Side-chain swaps in a minibinder against a DsbD N-terminal domain protein

The surface this binder covers is an exposed beta-strand edge, the sheet beside it and a few neighbouring loops, with hydrophobic side chains in the middle and charged ones around the rim. It belongs to the thiol:disulfide interchange protein DsbD N-terminal domain-containing protein of a Crocinitomicaceae bacterium. Every structure and outcome here comes from computational prediction, with no lab measurement.

Target sequence: MQQKNRYKTLFALFLNLFCFSFFSQNNPVNWNIKLSDSSILFEAKIEKEWHLYAVYLPSPNDGPLPTIFEFNKSNNYSLKDSVTQAPPITHFDKDFGVEVSYYENEASFKQKIKISNDSRFKIVGNISYMCCNEQTCIPLYKDFSIAINQD

Starting binder, 94 residues: MEREVTAEDLERIRELVKKIPDEEDRRAMEKVVEKIARGGKAYLLVFVRADDGSPDFDPEKMIFILDPDTGLRYVFHQPRDGSGNVKFQRFRKR

In silico complex, binder last:
């Protein structure tokens, strides 16, 4: 029941998006993205009953879609090291048939950067992520832009 | 957003299938593509843009295909890291 209903419910909700812009408010994650100490801090507030999957998953080829942070290429900055994540909840998920790592309520991720000059510019990128509750999964995409060297 | 895979979708899917690095996964997806080409059914799930709820049909980000005959789910994911690689995931939902 849940497996069939999850996909049909998810698809039905997405099918209605053209008609009812209201599903922009059904995004279960509110992102706060900011520069802090030469790092970009990605903070997520996650609605009750929803799970946000981690960047690093125990079975990266067999399971839910991971959270992915992508940055547009620029001569004004570079990325340092891999993204780090707060400790997730890890358990075996019967619906996916593998161990998964995810967050409830909140999540935090950090990407170190190196700024190459003093000019004003924007760090532009996107977040691809998947959220599930007991009944449905939604794959989501969010653009972000962070102003650098602003007053 | 779920909808039935169309012939136009299939052309884009064929290009992504060529980029699947694992031969076994690539062959599995080629069988699904051939089924659709002969009139079989599969369903496309696309990303939702978080800011406005509109569907994002950019196959370079992610495509999720449910094959109702096998219960298998196929996900295409192309990172925007400049590599040109396609990550392909296959899993069964119980």
């Amino acid at each position: 029941m849940q497996q069939k209903n999850r996909y049909k419910t998810l698809f039905a909700l997405f099918l209605n998006l053209f008609c009812f812009s209201f599903f922009s408010q059904n995004n279960p994650v509110n992102w706060n993205i900011k520069l802090s100490d030469s790092s970009i801090l990605f903070e997520a507030k996650i609605e009750k009953e929803w799970h946000l999957y981690a960047v690093y998953l125990p079975s990266p080829n067999d399971g839910p879609l991971p959270t992915i942070f992508e940055f547009n290429k620029s001569n004004n900055y570079s990325l340092k090291d891999s993204v780090t994540q707060a400790p997730p909840i890890t358990h075996f998920d019967k619906d996916f048939g593998v161990e998964v790592s995810y967050y409830e309520n909140e999540a935090s991720f950090k990407q170190k950067i190196k700024i190459s000059n003093d000019s004003r510019f924007k760090i532009v990128g996107n977040i691809s992520y998947m959220c599930c509750n007991e009944q449905t999964c939604i794959p989501l995409y969010k653009d972000f832009s962070i102003a650098i060297n602003q007053d | 957003m779920e909808r039935e895979v169309t012939a136009e979708d299939l052309e884009r899917i064929r290009e992504l299938v060529k980029k699947i690095p694992d031969e076994e996964d690539r062959r599995a997806m080629e069988k699904v593509v051939e089924k659709i080409a002969r009139g079989g059914k599969a369903y496309l799930l696309v990303f939702v843009r978080a800011d406005d709820g509109s569907p994002d049909f950019d196959p370079e980000k992610m495509i999720f295909i449910l094959d109702p005959d096998t219960g298998l789910r196929y996900v295409f994911h192309q990172p925007r890291d400049g590599s040109g690689n396609v990550k392909f995931q296959r899993f069964r939902k119980r």

In the starting model, binder Val48 and Ala50 form backbone hydrogen bonds with the target strand at Pro139 and Tyr141, while binder Phe91 rests on target Gly63 and Phe96. All swaps are in the binder, and each variant is built on, and compared with, the best design so far.

1. With Lys61→Arg and Gln89→Arg, the variant outperforms the starting design in silico. Arg61 lies against target Tyr141, as the lysine did. Strand residue Arg89 keeps the glutamine's hydrogen bond to the backbone of target Pro60, adds one to Pro64 and leans on Pro66. Arginine's long reach and multiple donors plausibly suit the carbonyls of this proline-rich loop, though neither swap can be credited alone. Both carry forward.

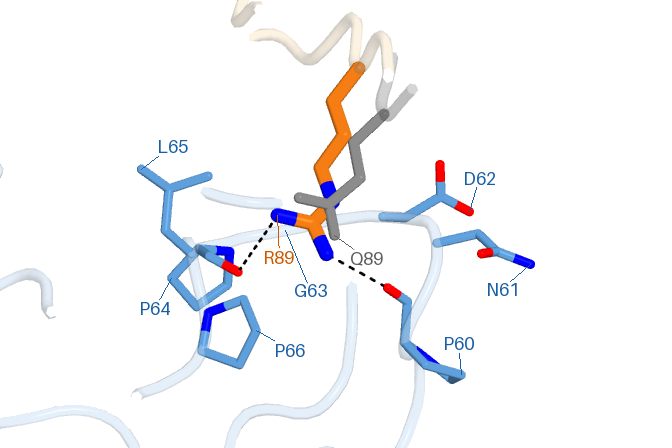
Gln89→Arg beside target Pro60, Pro64 and Pro66, with the old side chain gray, the new one orange and target residues blue. Here and below, any dashes link polar atoms that lie close in one sampled model; the text counts only contacts that most of the models share.

2. The pair Leu45→Phe and Phe47→Ala underperforms in silico, and the model cannot place the binder with confidence. Leu45 had no consistent target contact, whereas Phe47 covered target Pro139, Leu140 and Tyr141 from its strand. Cutting that ring back to a methyl probably removes useful packing, and the extra bulk at 45 may also disturb the binder's fold. Neither is kept.

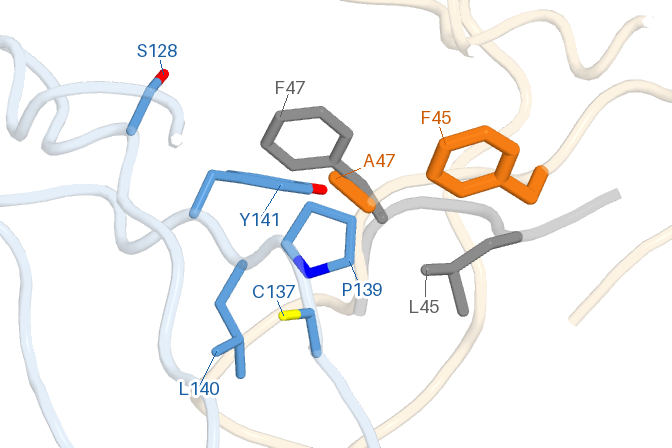
Phe47→Ala and Leu45→Phe, with target Pro139, Leu140 and Tyr141.

3. Val46→Leu plus Phe47→Met outperforms the best design so far in silico. Position 46 only grazes target Pro139 either way, and Met47 covers the same three residues as the phenylalanine. New hydrogen bonds appear from binder Asp56 to target Tyr141 and from the binder's Gly53 backbone to target Asn26. A flexible methionine may let the strands settle together more comfortably, but Leu46 could contribute too. Both stay.

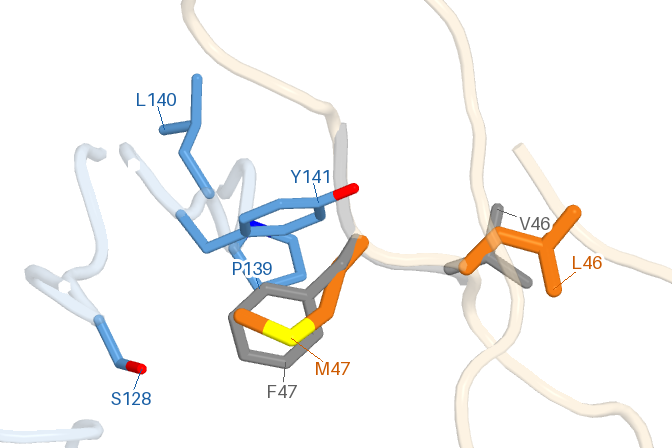
Phe47→Met and Val46→Leu next to target Pro139, Leu140 and Tyr141.

4. Arg80→Lys, on its own, performs about level with the best design so far in silico. Either loop residue lies against target Glu70 and hydrogen-bonds to it through the backbone. Since that bond and the positive charge both survive, the guanidinium group seems dispensable. Arg80 remains for now.

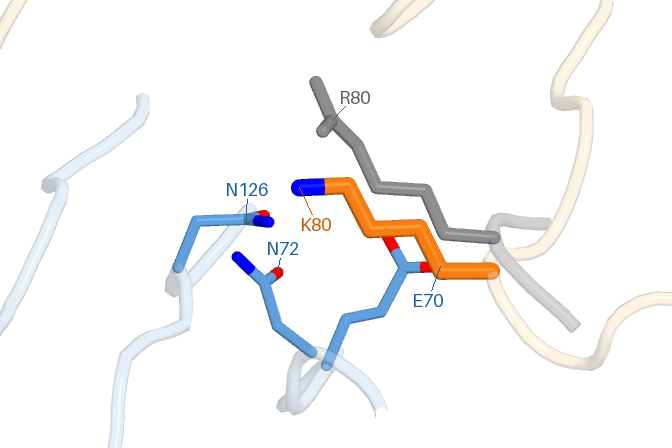
Arg80→Lys near target Glu70, Asn72 and Asn126.

5. The single swap Met47→Ala underperforms in silico. Alanine still reaches target Pro139 but gives up Leu140 and Tyr141, and a new contact between binder Phe64 and target Met130 does not make up the difference. With nothing else changed, this suggests that position 47 needs enough hydrophobic length to span the target strand. Met47 stays.

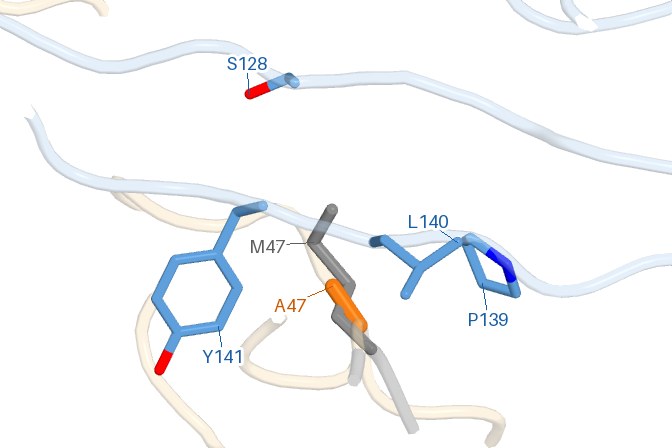
Met47→Ala facing target Pro139, Leu140 and Tyr141.

6. Combining Met47→Phe with Arg80→Tyr gives a variant that underperforms in silico. The restored ring touches target Pro139 and Leu140 but misses Tyr141, and Tyr80 rests on target Glu70 without the backbone hydrogen bond. A salt bridge that binder Arg61 had formed with target Asp143 also disappears. The result fits a preference for methionine at 47, although losing a positive charge beside Glu70 could explain it too. Both swaps are dropped.

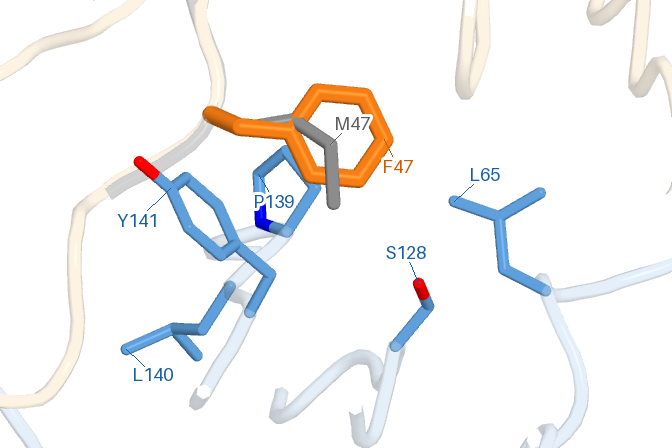
Met47→Phe with target Ser128, Pro139, Leu140 and Tyr141.

7. Phe91→Tyr outperforms the best design so far by a wide margin in silico. This strand residue keeps its ring on target Gly63 and Phe96 and now also reaches Met130. The added hydroxyl may improve the fit at the edge of this patch, but no new hydrogen bond is seen, so the contacts only partly explain the gain. The bond from binder Gly53 to target Asn26 vanishes, suggesting that it is optional. Tyr91 carries forward.

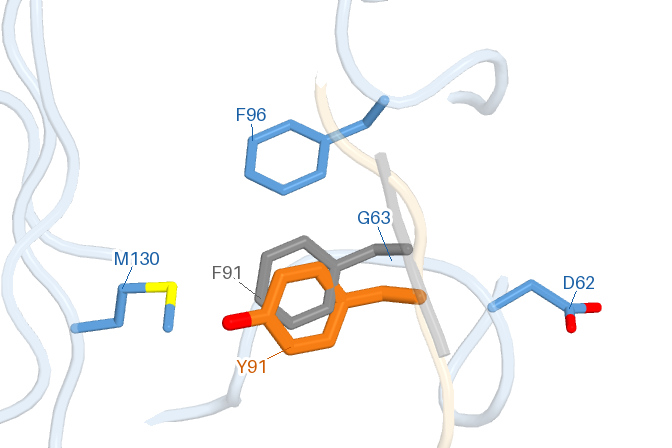
Phe91→Tyr among target Gly63, Phe96 and Met130.

8. Together, Asp56→Glu and Arg61→Ala underperform heavily in silico. Asp56 lay against target Tyr141 and hydrogen-bonded to it, while the longer glutamate hardly meets it. Ala61 still touches Tyr141 but cannot form the salt bridge to target Asp143, which binder Arg80 takes up instead. Two polar links around the tyrosine are lost at once, so either could be responsible. Neither swap is adopted.

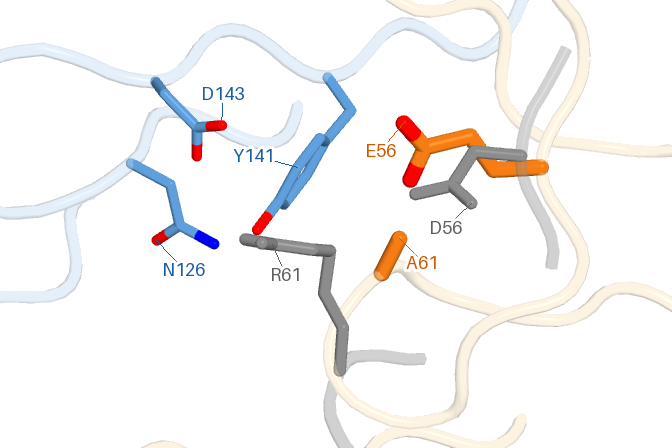
Arg61→Ala and Asp56→Glu around target Tyr141 and Asp143.

9. The triple swap Asp51→Gln, Ser54→Ala and Arg80→Lys outperforms the best design so far in silico. The contacts do not show why. Gln51 gives up a salt bridge to target Lys142, and position 54 has no lasting target contact before or after. Lys80 keeps the backbone bond to target Glu70 but loses the packing there and a hydrogen bond to Asn72, while binder Gly53 regains its bond to target Asn26. Since Lys80 alone made no difference earlier, the benefit may come from the turn around 51 and 54. All three are kept.

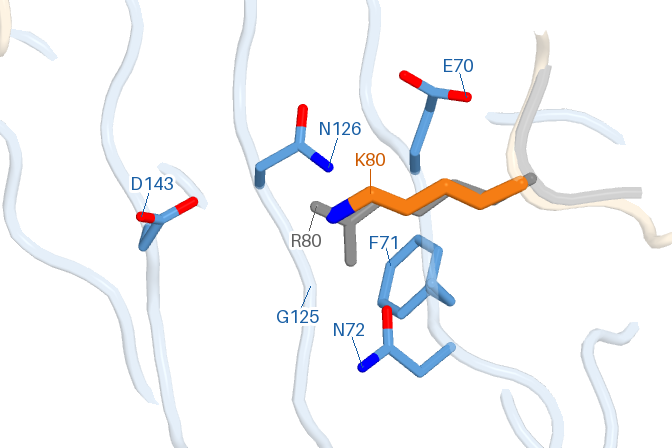
Arg80→Lys beside target Glu70, Phe71 and Asn72.

10. Changing only Tyr91→His makes the variant underperform sharply in silico, with no reliable docking arrangement. Tyrosine covered target Gly63 and Phe96, as phenylalanine did before it. Histidine is also aromatic, but it is smaller and more polar, so this patch probably needs a larger, more hydrophobic ring. Tyr91 stays.

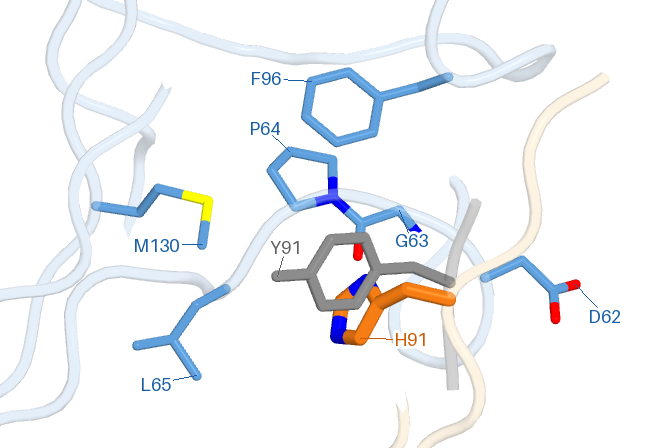
Tyr91→His, overlaid on the earlier design's pose, with target Gly63, Phe96 and Met130.

11. Arg61→His with Asp81→Arg underperforms by a large margin in silico. His61 loses both the contact with target Tyr141 and the salt bridge to Asp143, and merely brushes Asn126. Loop position 81 goes from skimming target Lys73 to skimming Tyr141. The whole binder shifts, breaking the hydrogen bond from its His77 to target Glu70. A shorter, mostly neutral side chain at 61 may anchor it poorly, though the charge reversal at 81 could also move it. Both are discarded.

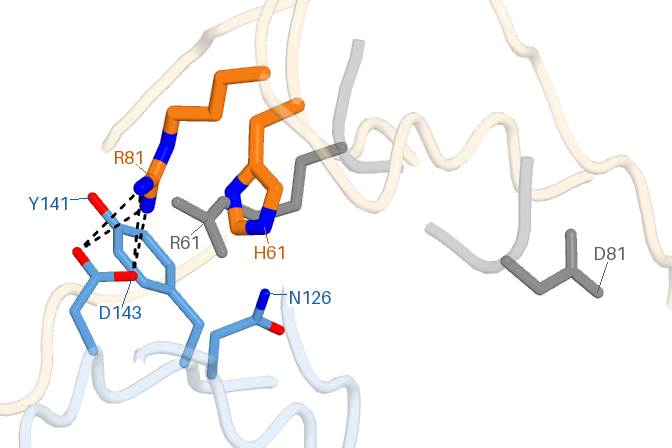
Arg61→His and Asp81→Arg near target Asn126, Tyr141 and Asp143.

12. A variant carrying Asp56→Ser, Phe64→His and Arg92→Lys strongly underperforms in silico. Ser56 still touches target Tyr141 but loses the hydrogen bond. His64 sits on target Pro139 as the phenylalanine did, now with a more polar ring, and position 92 stays at the fringe of target Asp95 and Phe96. Binder Arg94 also loses its backbone bond to Asp95. The swaps at 56 and 64 look the likelier causes, but none is isolated and none is kept.

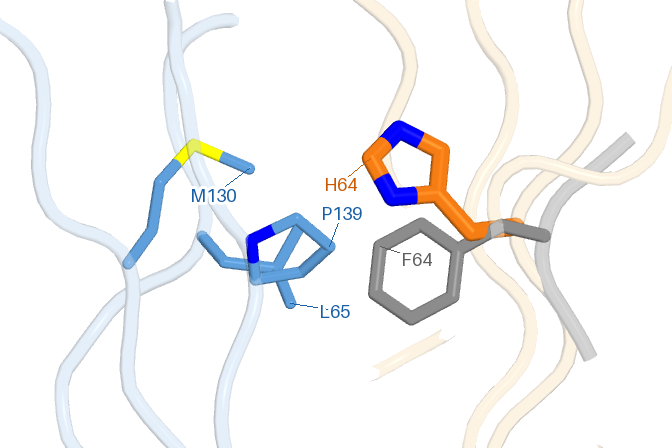
Phe64→His with target Leu65, Met130 and Pro139.

13. With Ala50→Asn, Gln51→Tyr and Phe64→Met, the design underperforms severely in silico and has no dependable pose. Ala50 sat against target Lys142, with backbone hydrogen bonds to Tyr141 and Asn27, so a larger residue might crowd the end of the strand pairing. Gln51 had no regular target contact, and Phe64 rested on target Pro139. Any of the three swaps could contribute, and all are dropped.

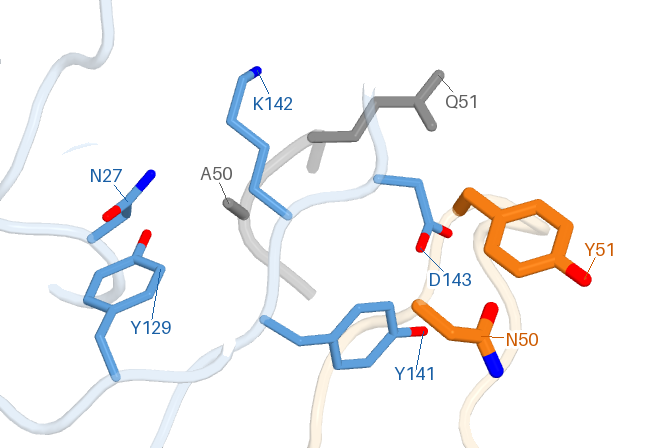
Ala50→Asn and Gln51→Tyr, overlaid on the earlier design's pose, with target Asn27, Tyr141 and Lys142.

14. Phe64→Ile and His77→Gln, both on strands, together underperform substantially in silico. Ile64 maintains contact with target Pro139. His77 lay on target Ile68 and hydrogen-bonded to Glu70, whereas glutamine only grazes Ile68 and Ser128, and binder Lys80 loses its backbone bond to Glu70 as well. A loosened hold around that glutamate is a plausible cause, though branched isoleucine may also fit less well than a flat ring. Neither carries forward.

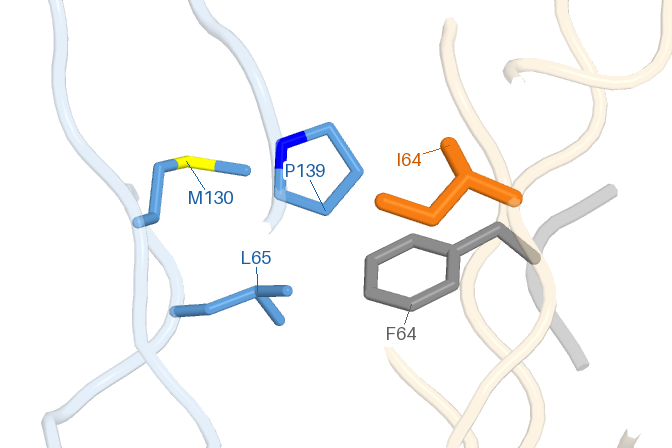
Phe64→Ile next to target Leu65, Met130 and Pro139.

15. Val48→Phe alongside Arg61→Trp underperforms markedly in silico, leaving the binder's placement uncertain. Val48 sat against target Ile138 and Leu140 while its backbone paired with Pro139 and Tyr141, and a bulky ring could force those strands apart. Tryptophan, meanwhile, cannot replace arginine's salt bridge to target Asp143. The two effects cannot be separated, and both swaps are dropped.

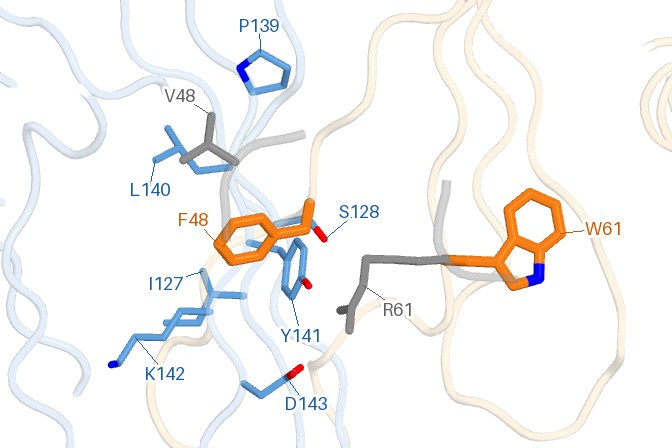
Val48→Phe and Arg61→Trp, overlaid on the earlier design's pose, with target Pro139 to Asp143.

16. The variant with Gln51→Lys and Lys80→Gln greatly underperforms in silico. The contacts offer little explanation: position 51 still has no stable partner, Gln80 retains the backbone bond to target Glu70, and binder Arg61 even gains a hydrogen bond to target Asn126. Electrostatics may be involved, since a positive charge is added near target Lys142 and removed near Glu70. Neither swap stays.

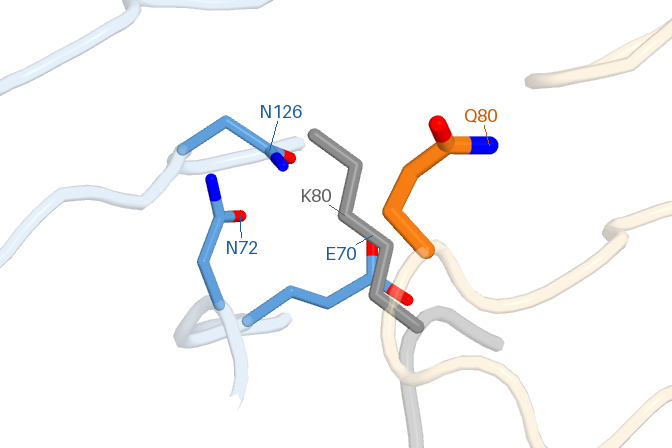
Lys80→Gln near target Glu70, Asn72 and Asn126.

17. Arg92→Phe roughly ties with the best design so far in silico. The arginine only skimmed target Asp95 and Phe96, and the ring does the same while also brushing Asp62. That such different side chains fare alike suggests this loop position adds little to the interface. Arg92 is retained.

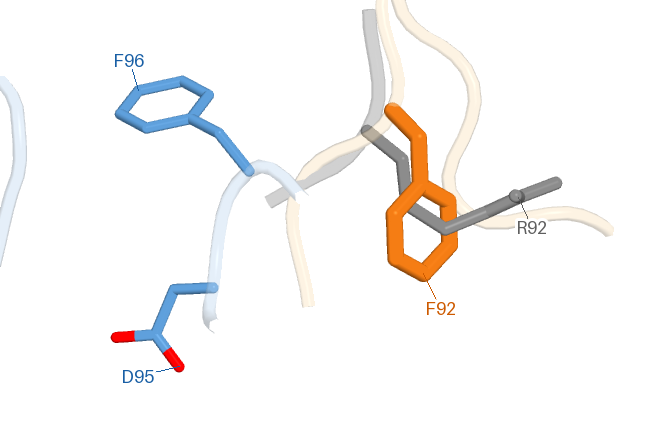
Arg92→Phe beside target Asp95 and Phe96.

18. Arg61→Glu paired with Phe64→Ser underperforms steeply in silico, and the prediction finds no convincing pose. Glutamate puts a negative charge where arginine paired with target Asp143, which should be repulsive. Serine removes the ring that lay on target Pro139. Either change could unsettle the interface, and neither is kept.

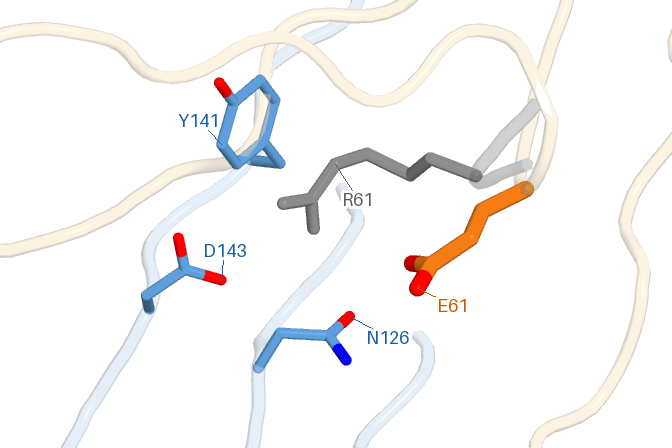
Arg61→Glu, overlaid on the earlier design's pose, with target Asn126, Tyr141 and Asp143.

The overall best is variant 9, which far outperforms the starting design in silico and has a confidently predicted interface. It carries Val46→Leu, Phe47→Met, Asp51→Gln, Ser54→Ala, Lys61→Arg, Arg80→Lys, Gln89→Arg and Phe91→Tyr.

Final binder: MEREVTAEDLERIRELVKKIPDEEDRRAMEKVVEKIARGGKAYLLLMVRAQDGAPDFDPERMIFILDPDTGLRYVFHQPKDGSGNVKFRRYRKR

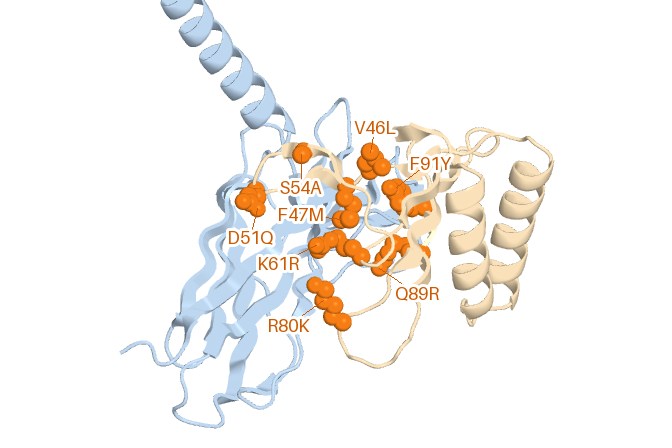
The whole final complex, with the target pale blue, the binder pale orange and side chains that differ from the start as orange spheres.

So what does this target want? The predictions favor backbone pairing along target Pro139 to Tyr141, with compact side chains at binder Val48 and Ala50 and a long, flexible hydrophobic one, methionine, at 47. They also favor a large aromatic at binder 91 over target Gly63 and Phe96, where tyrosine leads phenylalanine and histidine falls far behind. Single swaps support the choices at 47 and 91, so those are the firmest lessons.

Around that core, the models favor binder Asp56 hydrogen-bonding to target Tyr141, Arg61 pairing with Asp143, Phe64 resting on Pro139, His77 meeting Ile68 and Glu70, and Arg89 lying along Pro66. Either lysine or arginine serves at binder 80, near target Glu70, and position 92 appears tolerant. Apart from those last two, these preferences rest on combined swaps and are less certain.

The predictions argue against alanine at binder 47 and histidine at 91. More tentatively, they argue against added bulk at 48 or 50, losing the positive charge at 61 or 80, and replacing Asp56, Phe64 or His77.